The target is a PqqD family protein from an Oscillospiraceae bacterium.

Target sequence: MKLKYNFVMNKVADKTVAVAVGDDLANFGGFIKMNDTGAFIFGLLKKDITKEEIINAVMNEYEGVTKPEAEASVSEFLDQLKQSDVIE

Starting nanobody, numbered sequentially like the target: QVQLQESGGGSVQPGGSLTLSCAASGYDIENSLIGWFRQAPGKENEGVAAILIGYGLITYADSVKGRFTISRDNAKDTVYLRMNSLKPEDTAIYYCASGENILFGARGRRYWGQGTQVTVSS

The predicted pose of the binder on its target:
């Protein structure tokens, strides 16, 4: 799975925002506001990646995160991205 | 109640400049995505530029990078598109539109202006 569009991103305080690049704006005209974990996962989706690889990357990046916690967070975020039609 | 009104369109020769304005009423543009779109005769609507106000995020279509600049005036709830080095292929009706956050159960609402004509001809 991977992102359907190219995005530009910026972080302000504790939130990361993403907007489709200008050539994709007609296809995706909203924006995505994420916490740090969401932004980390979003970055991984710039290339084709499996859900299990995302879960492993989250556990390696964030100390003290258990596998059930990572699975829940990753699954919830990916489901929201699928509902918004931004991943393939 | 929410209205976006474009202004500043007109006719110019190739190489000329225009500045478009998008004035919002009934809508607080703080923390909003405001974008410029254009539609030329016989073509589909295309994105030109957008600014996510409050987050300092700006994006441009490749065809306008280096020539167009999007900016805002917080005091007047207005977004501008400064268009330099205009080409005949920039001829279109230009629309401003807003977009909202689409995650966490929120569906972004989009509001559109009525459009302003830009004509670039020799």

All structures and binding changes here are computed predictions, unconfirmed by measurement.

## Mutant 1: E100M

Q: Binder E100, in CDR3, forms a backbone-to-backbone hydrogen bond with target F31. Is E100M expected to increase affinity?

A: No change is expected, so the starting design remains the incumbent, the best so far. M100 keeps the bond, which probably makes little demand on the side chain.

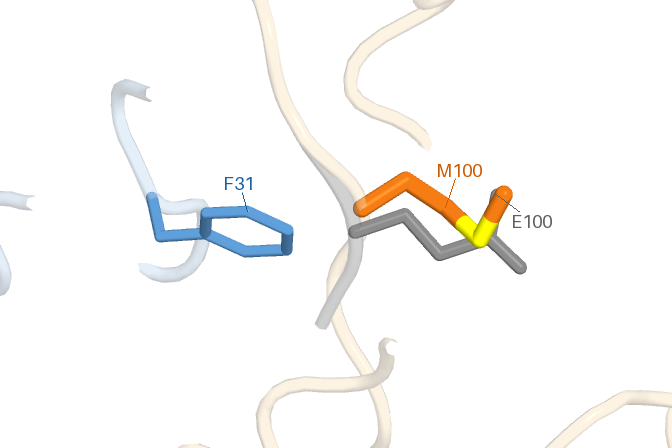
E100M near target F31, with the old side chain gray, the new one orange and target residues blue. The close-ups each come from a single predicted structure, whose polar contacts are dashed; the text follows the consensus of the predictions, so the two can differ.

## Mutant 2: N101E and I102V

Q: In CDR3, N101 touches target F31 and hydrogen-bonds to the backbone of K33. Binder I102 contacts target F28, I32 and S84, with backbone bonds to F31 and S84. What do N101E and I102V do to affinity?

A: They raise predicted affinity, and this mutant becomes the incumbent. E101 forms a salt bridge with target K33. V102 keeps only its links to target F28 and F31, while binder F104 reaches target F77. The charge pair plausibly helps, though neither change is tested alone.

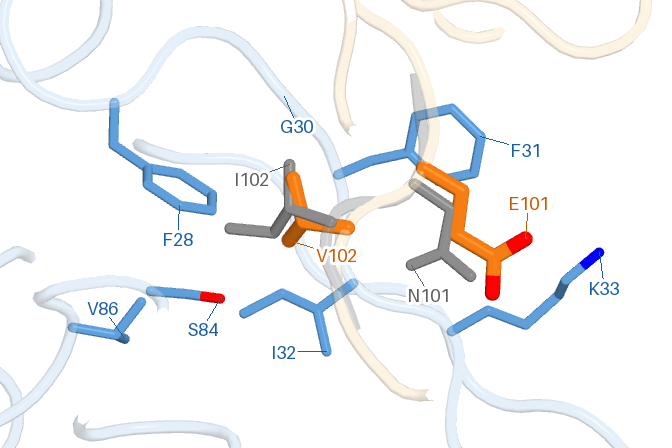
N101E and I102V with target F28, F31, I32, K33 and S84.

## Mutant 3: N31D and Y55F

Q: N31, in CDR1, grazes target F31. Y55, in CDR2, lies against target V12, V17 and K33, its backbone bonded to N10. How would a binder carrying N31D and Y55F fare?

A: Likely worse than the incumbent, which stays. Both new residues keep the old contacts, although binder F104 leaves target F77. These small differences offer no clear explanation.

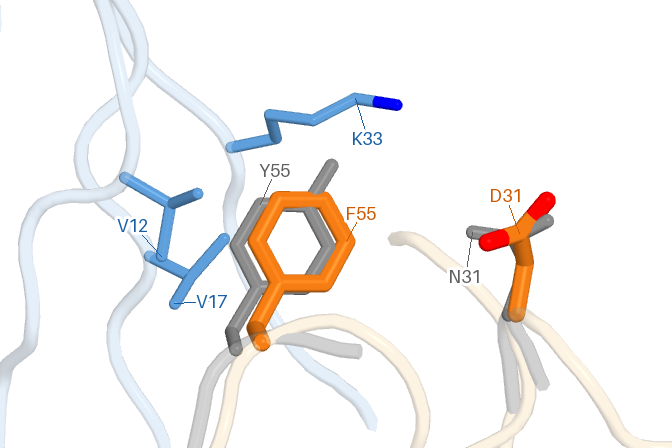
N31D and Y55F with target V12, V17 and K33.

## Mutant 4: Y55F and E101Q

Q: Binder Y55 and E101 both touch target K33, E101 through a salt bridge. Do Y55F and E101Q weaken or strengthen the grip?

A: They greatly weaken the predicted grip and are dropped. F55 keeps its contacts, and Q101 still touches target F31 and K33, but an uncharged amide cannot form the salt bridge. That loss is a likely contributor. Binder F104 again leaves target F77.

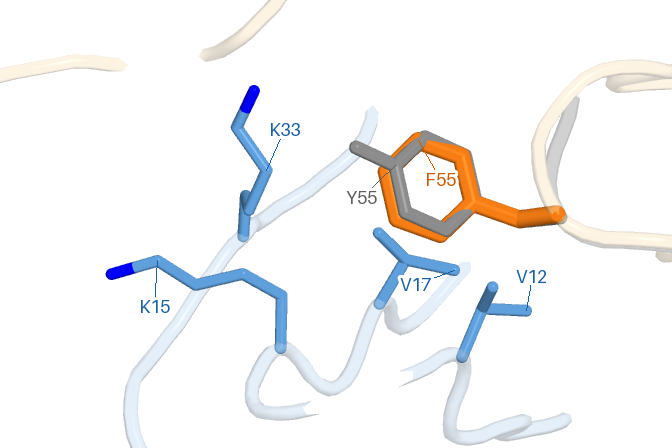
Y55F with target V12, K15, V17 and K33.

## Mutant 5: L52N and Y55F

Q: In CDR2, L52 rests on target V17, V19 and F31, near binder Y55 on target V12, V17 and K33. Do L52N and Y55F impair binding?

A: Yes, predicted binding is severely impaired, and the incumbent stands. The mutant cannot be placed reliably on the target. A polar asparagine may suit this hydrophobic patch poorly, but its effect is not isolated.

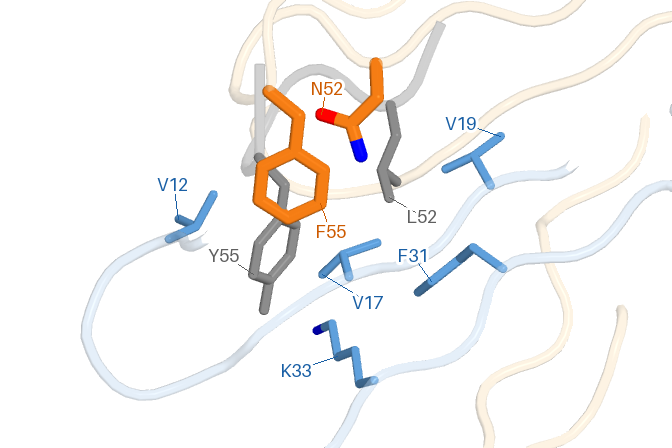
L52N and Y55F with target V12, V17, V19, F31 and K33.

## Mutant 6: G99D, L103V and F104G

Q: In CDR3, G99 skims target G29, G30 and F31. Binder L103 contacts target I32, Q80 and L81, while binder F104 contacts target F77 and Q80. True or false: G99D, L103V and F104G change binding very little.

A: False; predicted binding improves, and all three enter the incumbent. D99 settles against target G29 and G30, V103 has no lasting contact, and G104 only brushes target Q80 and Q83. Binder V102 now leans on target F31 and I32, and binder G105 pairs backbones with target S84. Binder L52, T59 and E100 lose their links to target V19, L25 and F31, respectively. Shedding bulk may let the loop settle better, though no single change can be credited.

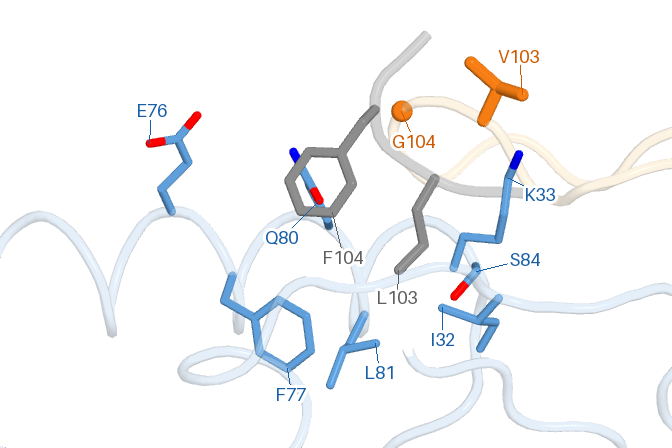
L103V and F104G with target I32, F77, Q80, L81 and S84.

## Mutant 7: L57F

Q: L57, in CDR2, nestles among target V8, M9, N10, V17 and V19. Is L57F expected to increase affinity?

A: No; a decrease is expected, so leucine stays. F57 misses target M9 and V17, and binder T59 and D62 lose hydrogen bonds to target G22 and D23. Binder R110 gains one to target A26, but binder E46 nears the like-charged target D23. The ring probably fits poorly and shifts the binder.

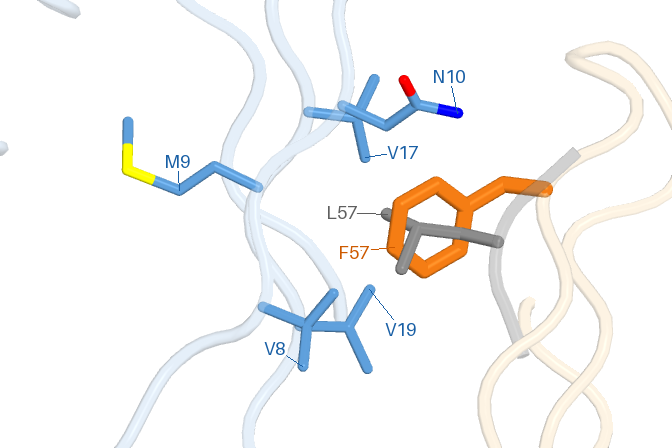
L57F with target V8, M9, N10, V17 and V19.

## Mutant 8: L33W and R107V

Q: L33, in CDR1, touches target V19 and G30. R107, in CDR3, lies on target F28 and hydrogen-bonds to the backbones of N27, S84 and D85. What do L33W and R107V do to affinity?

A: They sharply lower predicted affinity and are discarded. No dependable complex emerges. Tryptophan may crowd the site, and valine cannot supply arginine's side-chain hydrogen bonds; either could be responsible.

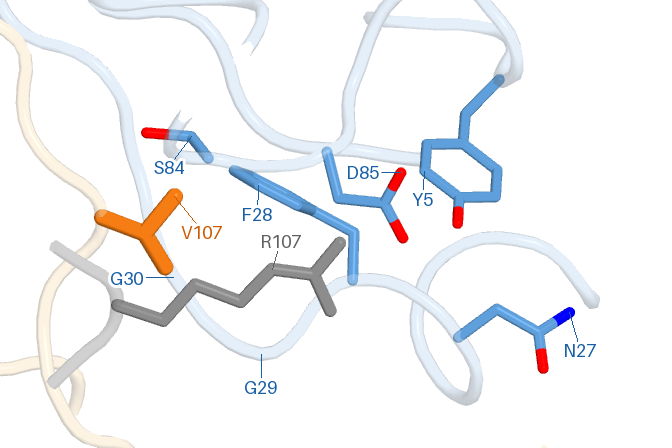
R107V with target N27, F28, S84 and D85.

## Mutant 9: Y55F

Q: Binder Y55 still covers target V12, V17 and K33. Were the binder to carry Y55F alone, how would it fare?

A: Likely on par with the incumbent, which is retained. F55 loses target K33 but keeps both valines and the backbone bond to N10. The hydroxyl seems dispensable here, which points toward E101Q and L52N in the earlier large losses, although the background has since changed.

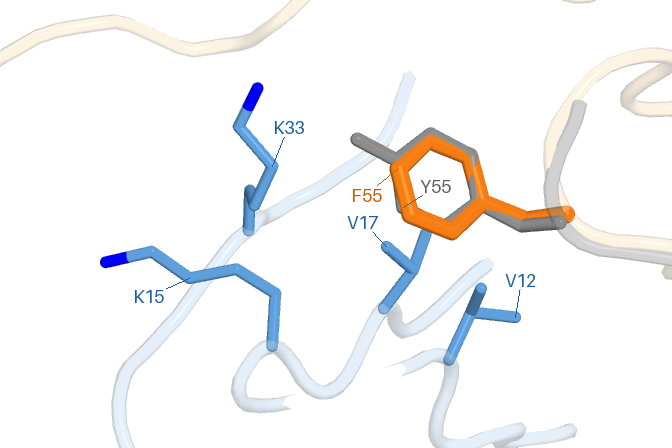
Y55F with target V12, K15, V17 and K33.

## Mutant 10: L33T, T59F and G105D

Q: Binder L33 touches target V19 and G30. T59, in CDR2, contacts target V21 and bonds to the backbone of G22. Binder G105 pairs backbones with target S84. Do L33T, T59F and G105D weaken or strengthen the grip?

A: The predicted grip is much weaker, with no trustworthy binding arrangement, and none is kept. T33 offers less hydrophobic surface, F59 lacks a hydroxyl, and D105 may restrict the loop. Their effects cannot be separated.

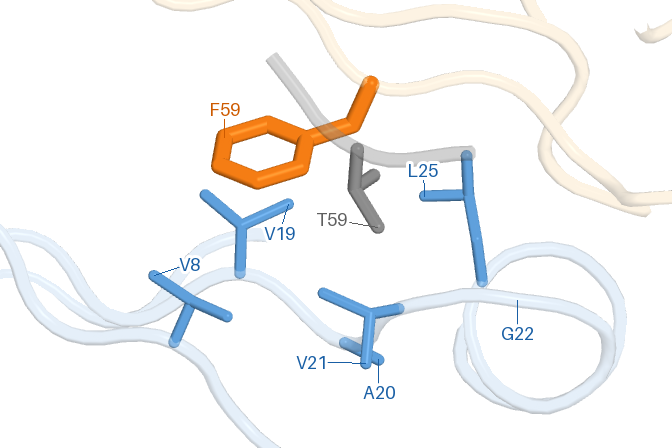
T59F with target V19, V21, G22 and L25.

## Mutant 11: Y55K and G104S

Q: Binder Y55 sits against target V12, V17 and K33, while binder G104 lightly meets target Q80 and Q83. Do Y55K and G104S impair binding?

A: Yes, predicted binding suffers badly, and the incumbent holds. The mutant's position on the target is uncertain. Lysine would bring positive charge beside target K33 and the valines, a plausible mismatch, though serine may also disturb CDR3.

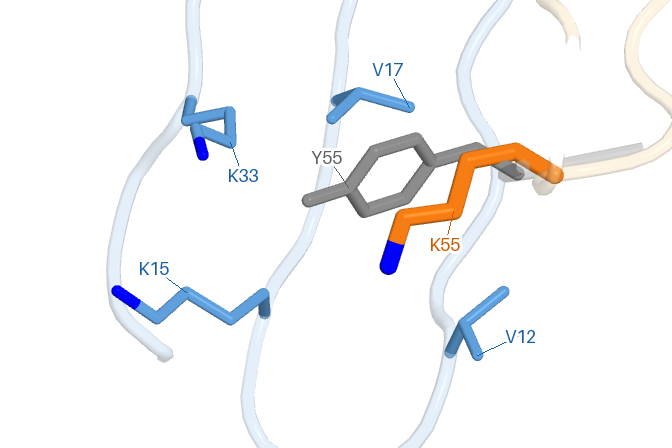
Y55K overlaid on the incumbent's pose, with target V12, K15, V17 and K33.

## Mutant 12: L33I

Q: Binder L33 rests on target V19 and G30. True or false: L33I changes binding very little.

A: False; predicted binding deteriorates, so leucine remains. I33 keeps both partners and adds target F31, while binder A61 reaches target G22. The contacts do not explain the decline. Isoleucine's branching next to the backbone may fit less comfortably.

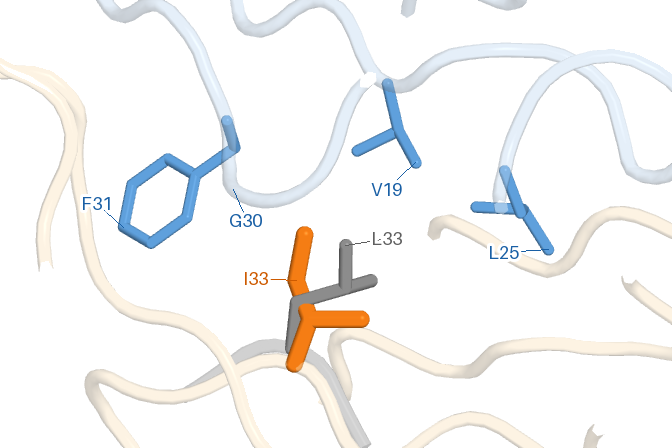
L33I with target V19, L25, G30 and F31.

## Mutant 13: Y55L and G104P

Q: Binder Y55 contacts target V12, V17 and K33, and binder G104 skims target Q80 and Q83. Are Y55L and G104P expected to increase affinity?

A: No; a decrease is expected, and both are set aside. L55 keeps the valines but loses target K33, and P104 presses on target Q80. Despite new contacts at target L25 and G30, binder G105 and R107 lose their hydrogen bonds to target S84, and R107 leaves target F28. Rigid proline may reshape the loop, though losing the aromatic ring could also matter.

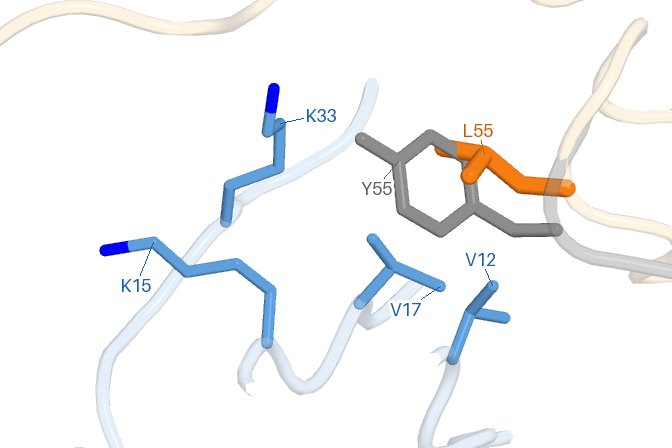
Y55L with target V12, K15, V17 and K33.

## Mutant 14: S32Y

Q: S32, in CDR1, makes only glancing contact with target F31. What does S32Y do to affinity?

A: It raises predicted affinity, giving a new incumbent. Y32 touches target F31 just as lightly, so the contacts do not account for the gain. Tyrosine might support the binder's own loops.

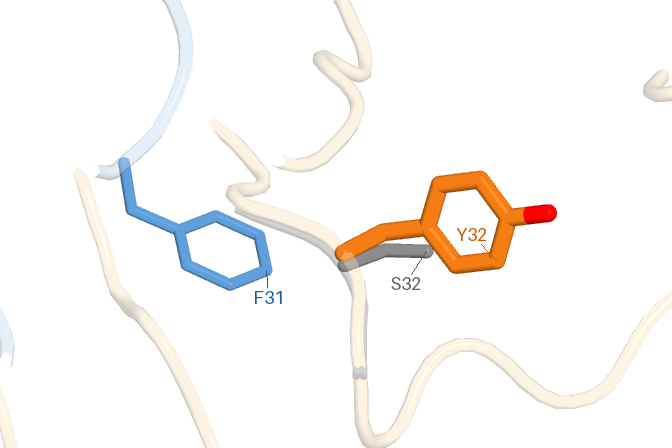
S32Y near target F31.

## Mutant 15: Y55S and R110F

Q: Binder Y55 covers target V12, V17 and K33. R110, in CDR3, hydrogen-bonds to the backbone of target L25. How would a binder with Y55S and R110F fare?

A: Likely far worse than the incumbent, which stays. No convincing complex is found. Serine would leave the valines less covered, and phenylalanine cannot donate arginine's hydrogen bond, so both may contribute.

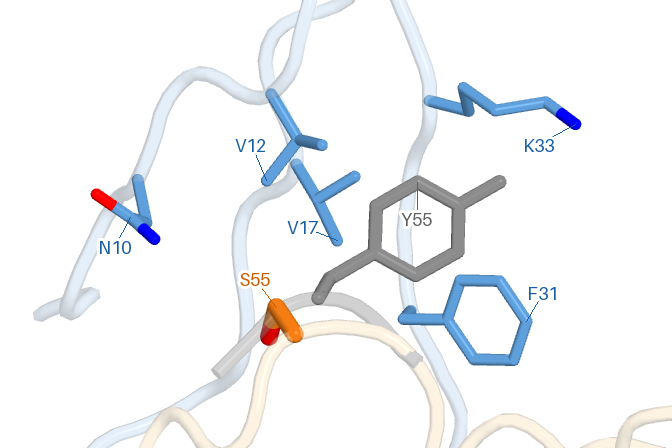
Y55S overlaid on the incumbent's pose, with target N10, V12, V17, F31 and K33.

## Mutant 16: Y55F, E101N and V102I

Q: Binder Y55 touches target K33, binder E101 forms a salt bridge with it, and binder V102 lies on target F31 and I32. Do Y55F, E101N and V102I weaken or strengthen the grip?

A: They weaken the predicted grip greatly and are not kept. F55 adds target K15, I102 reaches target F28, and N101 trades the salt bridge for a bond to K33's backbone. Binder G105 and R107 lose bonds to target S84 and N27, respectively. As with E101Q, removing the negative charge is a likely cause, though not an isolated one.

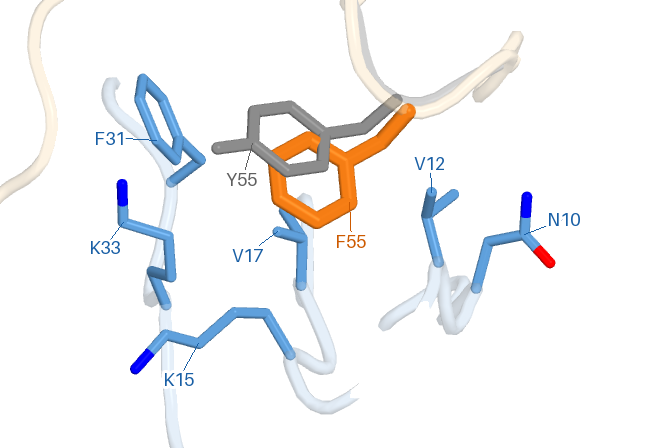
Y55F with target N10, V12, K15, V17 and K33.

## Mutant 17: N31D

Q: Binder N31 just brushes target F31. Does N31D alone impair binding?

A: No; predicted binding is left intact, and the incumbent is unchanged. D31 remains at the fringe, which probably explains the tolerance, while binder V102 picks up target F28. Mutant 3 stays unexplained, since each of its changes is neutral alone on a later background.

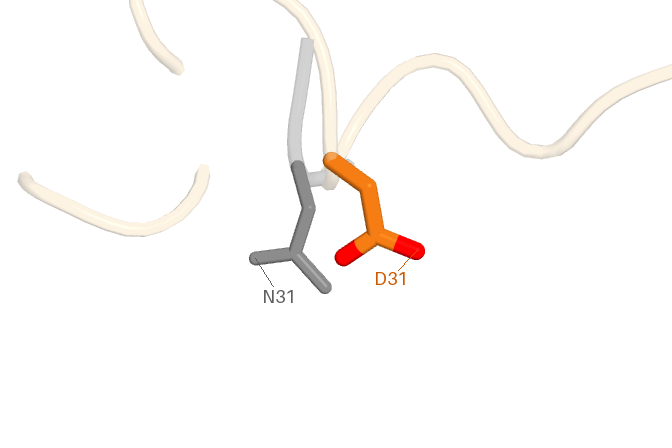
N31D, with no target residue close enough to be drawn.

## Mutant 18: Y32W and L52I

Q: Binder Y32 grazes target F31, and binder L52 rests against it. True or false: Y32W and L52I change binding very little.

A: False; predicted binding deteriorates sharply, and neither is kept. W32 has no stable target contact, while I52 still meets target F31. Binder D99 gains a hydrogen bond to target G30, and binder R107 loses one to target N27. Such modest shifts hardly explain the drop; either new shape may disturb the loops.

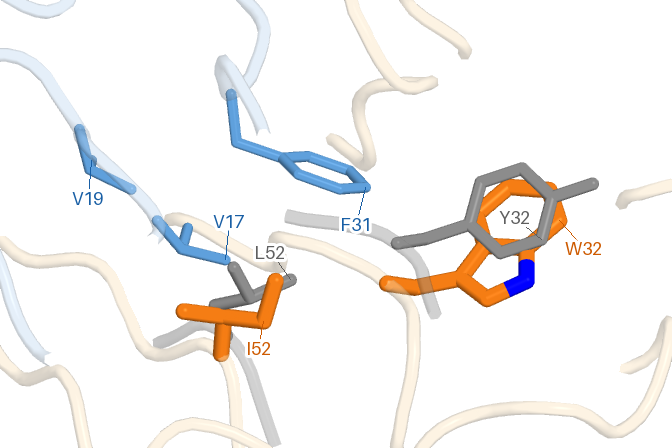
Y32W and L52I with target V17, V19 and F31.

## What this target wants

The best design is mutant 14, which carries S32Y, G99D, N101E, I102V, L103V and F104G. It is predicted to bind far better than the starting nanobody, with a confidently modelled interface.

Final sequence: QVQLQESGGGSVQPGGSLTLSCAASGYDIENYLIGWFRQAPGKENEGVAAILIGYGLITYADSVKGRFTISRDNAKDTVYLRMNSLKPEDTAIYYCASDEEVVGGARGRRYWGQGTQVTVSS

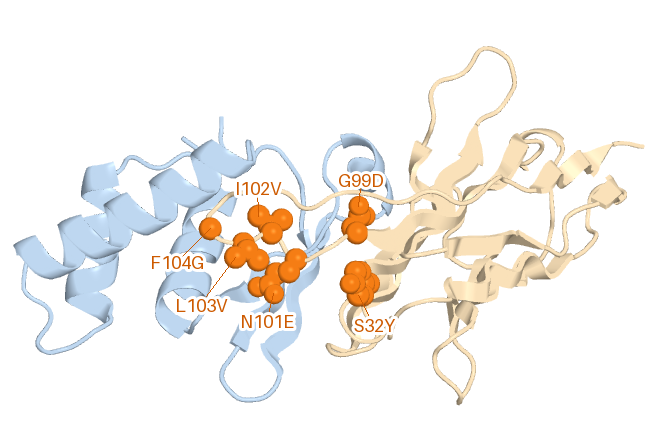
The final complex, with the target pale blue, the binder pale orange and side chains that differ from the start as orange spheres.

The predictions favor hydrophobic cover for the target's strands: binder L33 on target V19, L52 on F31, and L57 among V8, V17 and V19. Binder position 55 suits an aromatic ring over target V12 and V17, whether tyrosine or phenylalanine. Binder F37 and A50 meet target L25 and T59 bonds to target G22, though none is tested alone. Tyrosine is favored at binder position 32, for reasons the contacts leave open.

In CDR3, the predictions favor glutamate at 101 facing target K33, and the combination of D99, V102, V103 and G104. In that loop, V102 and G105 pair backbones with target F31 and S84, respectively. Binder R107 bonds to target N27, S84 and D85, and binder R110 to target L25.

They argue against isoleucine at binder position 33 and phenylalanine at 57. Less certainly, because the changes come in groups, they discourage removing the charge at 101, polar replacements at 52 or 55, and replacing L52, G104, G105 or either arginine. Extra contacts alone do not promise better predicted binding on this target.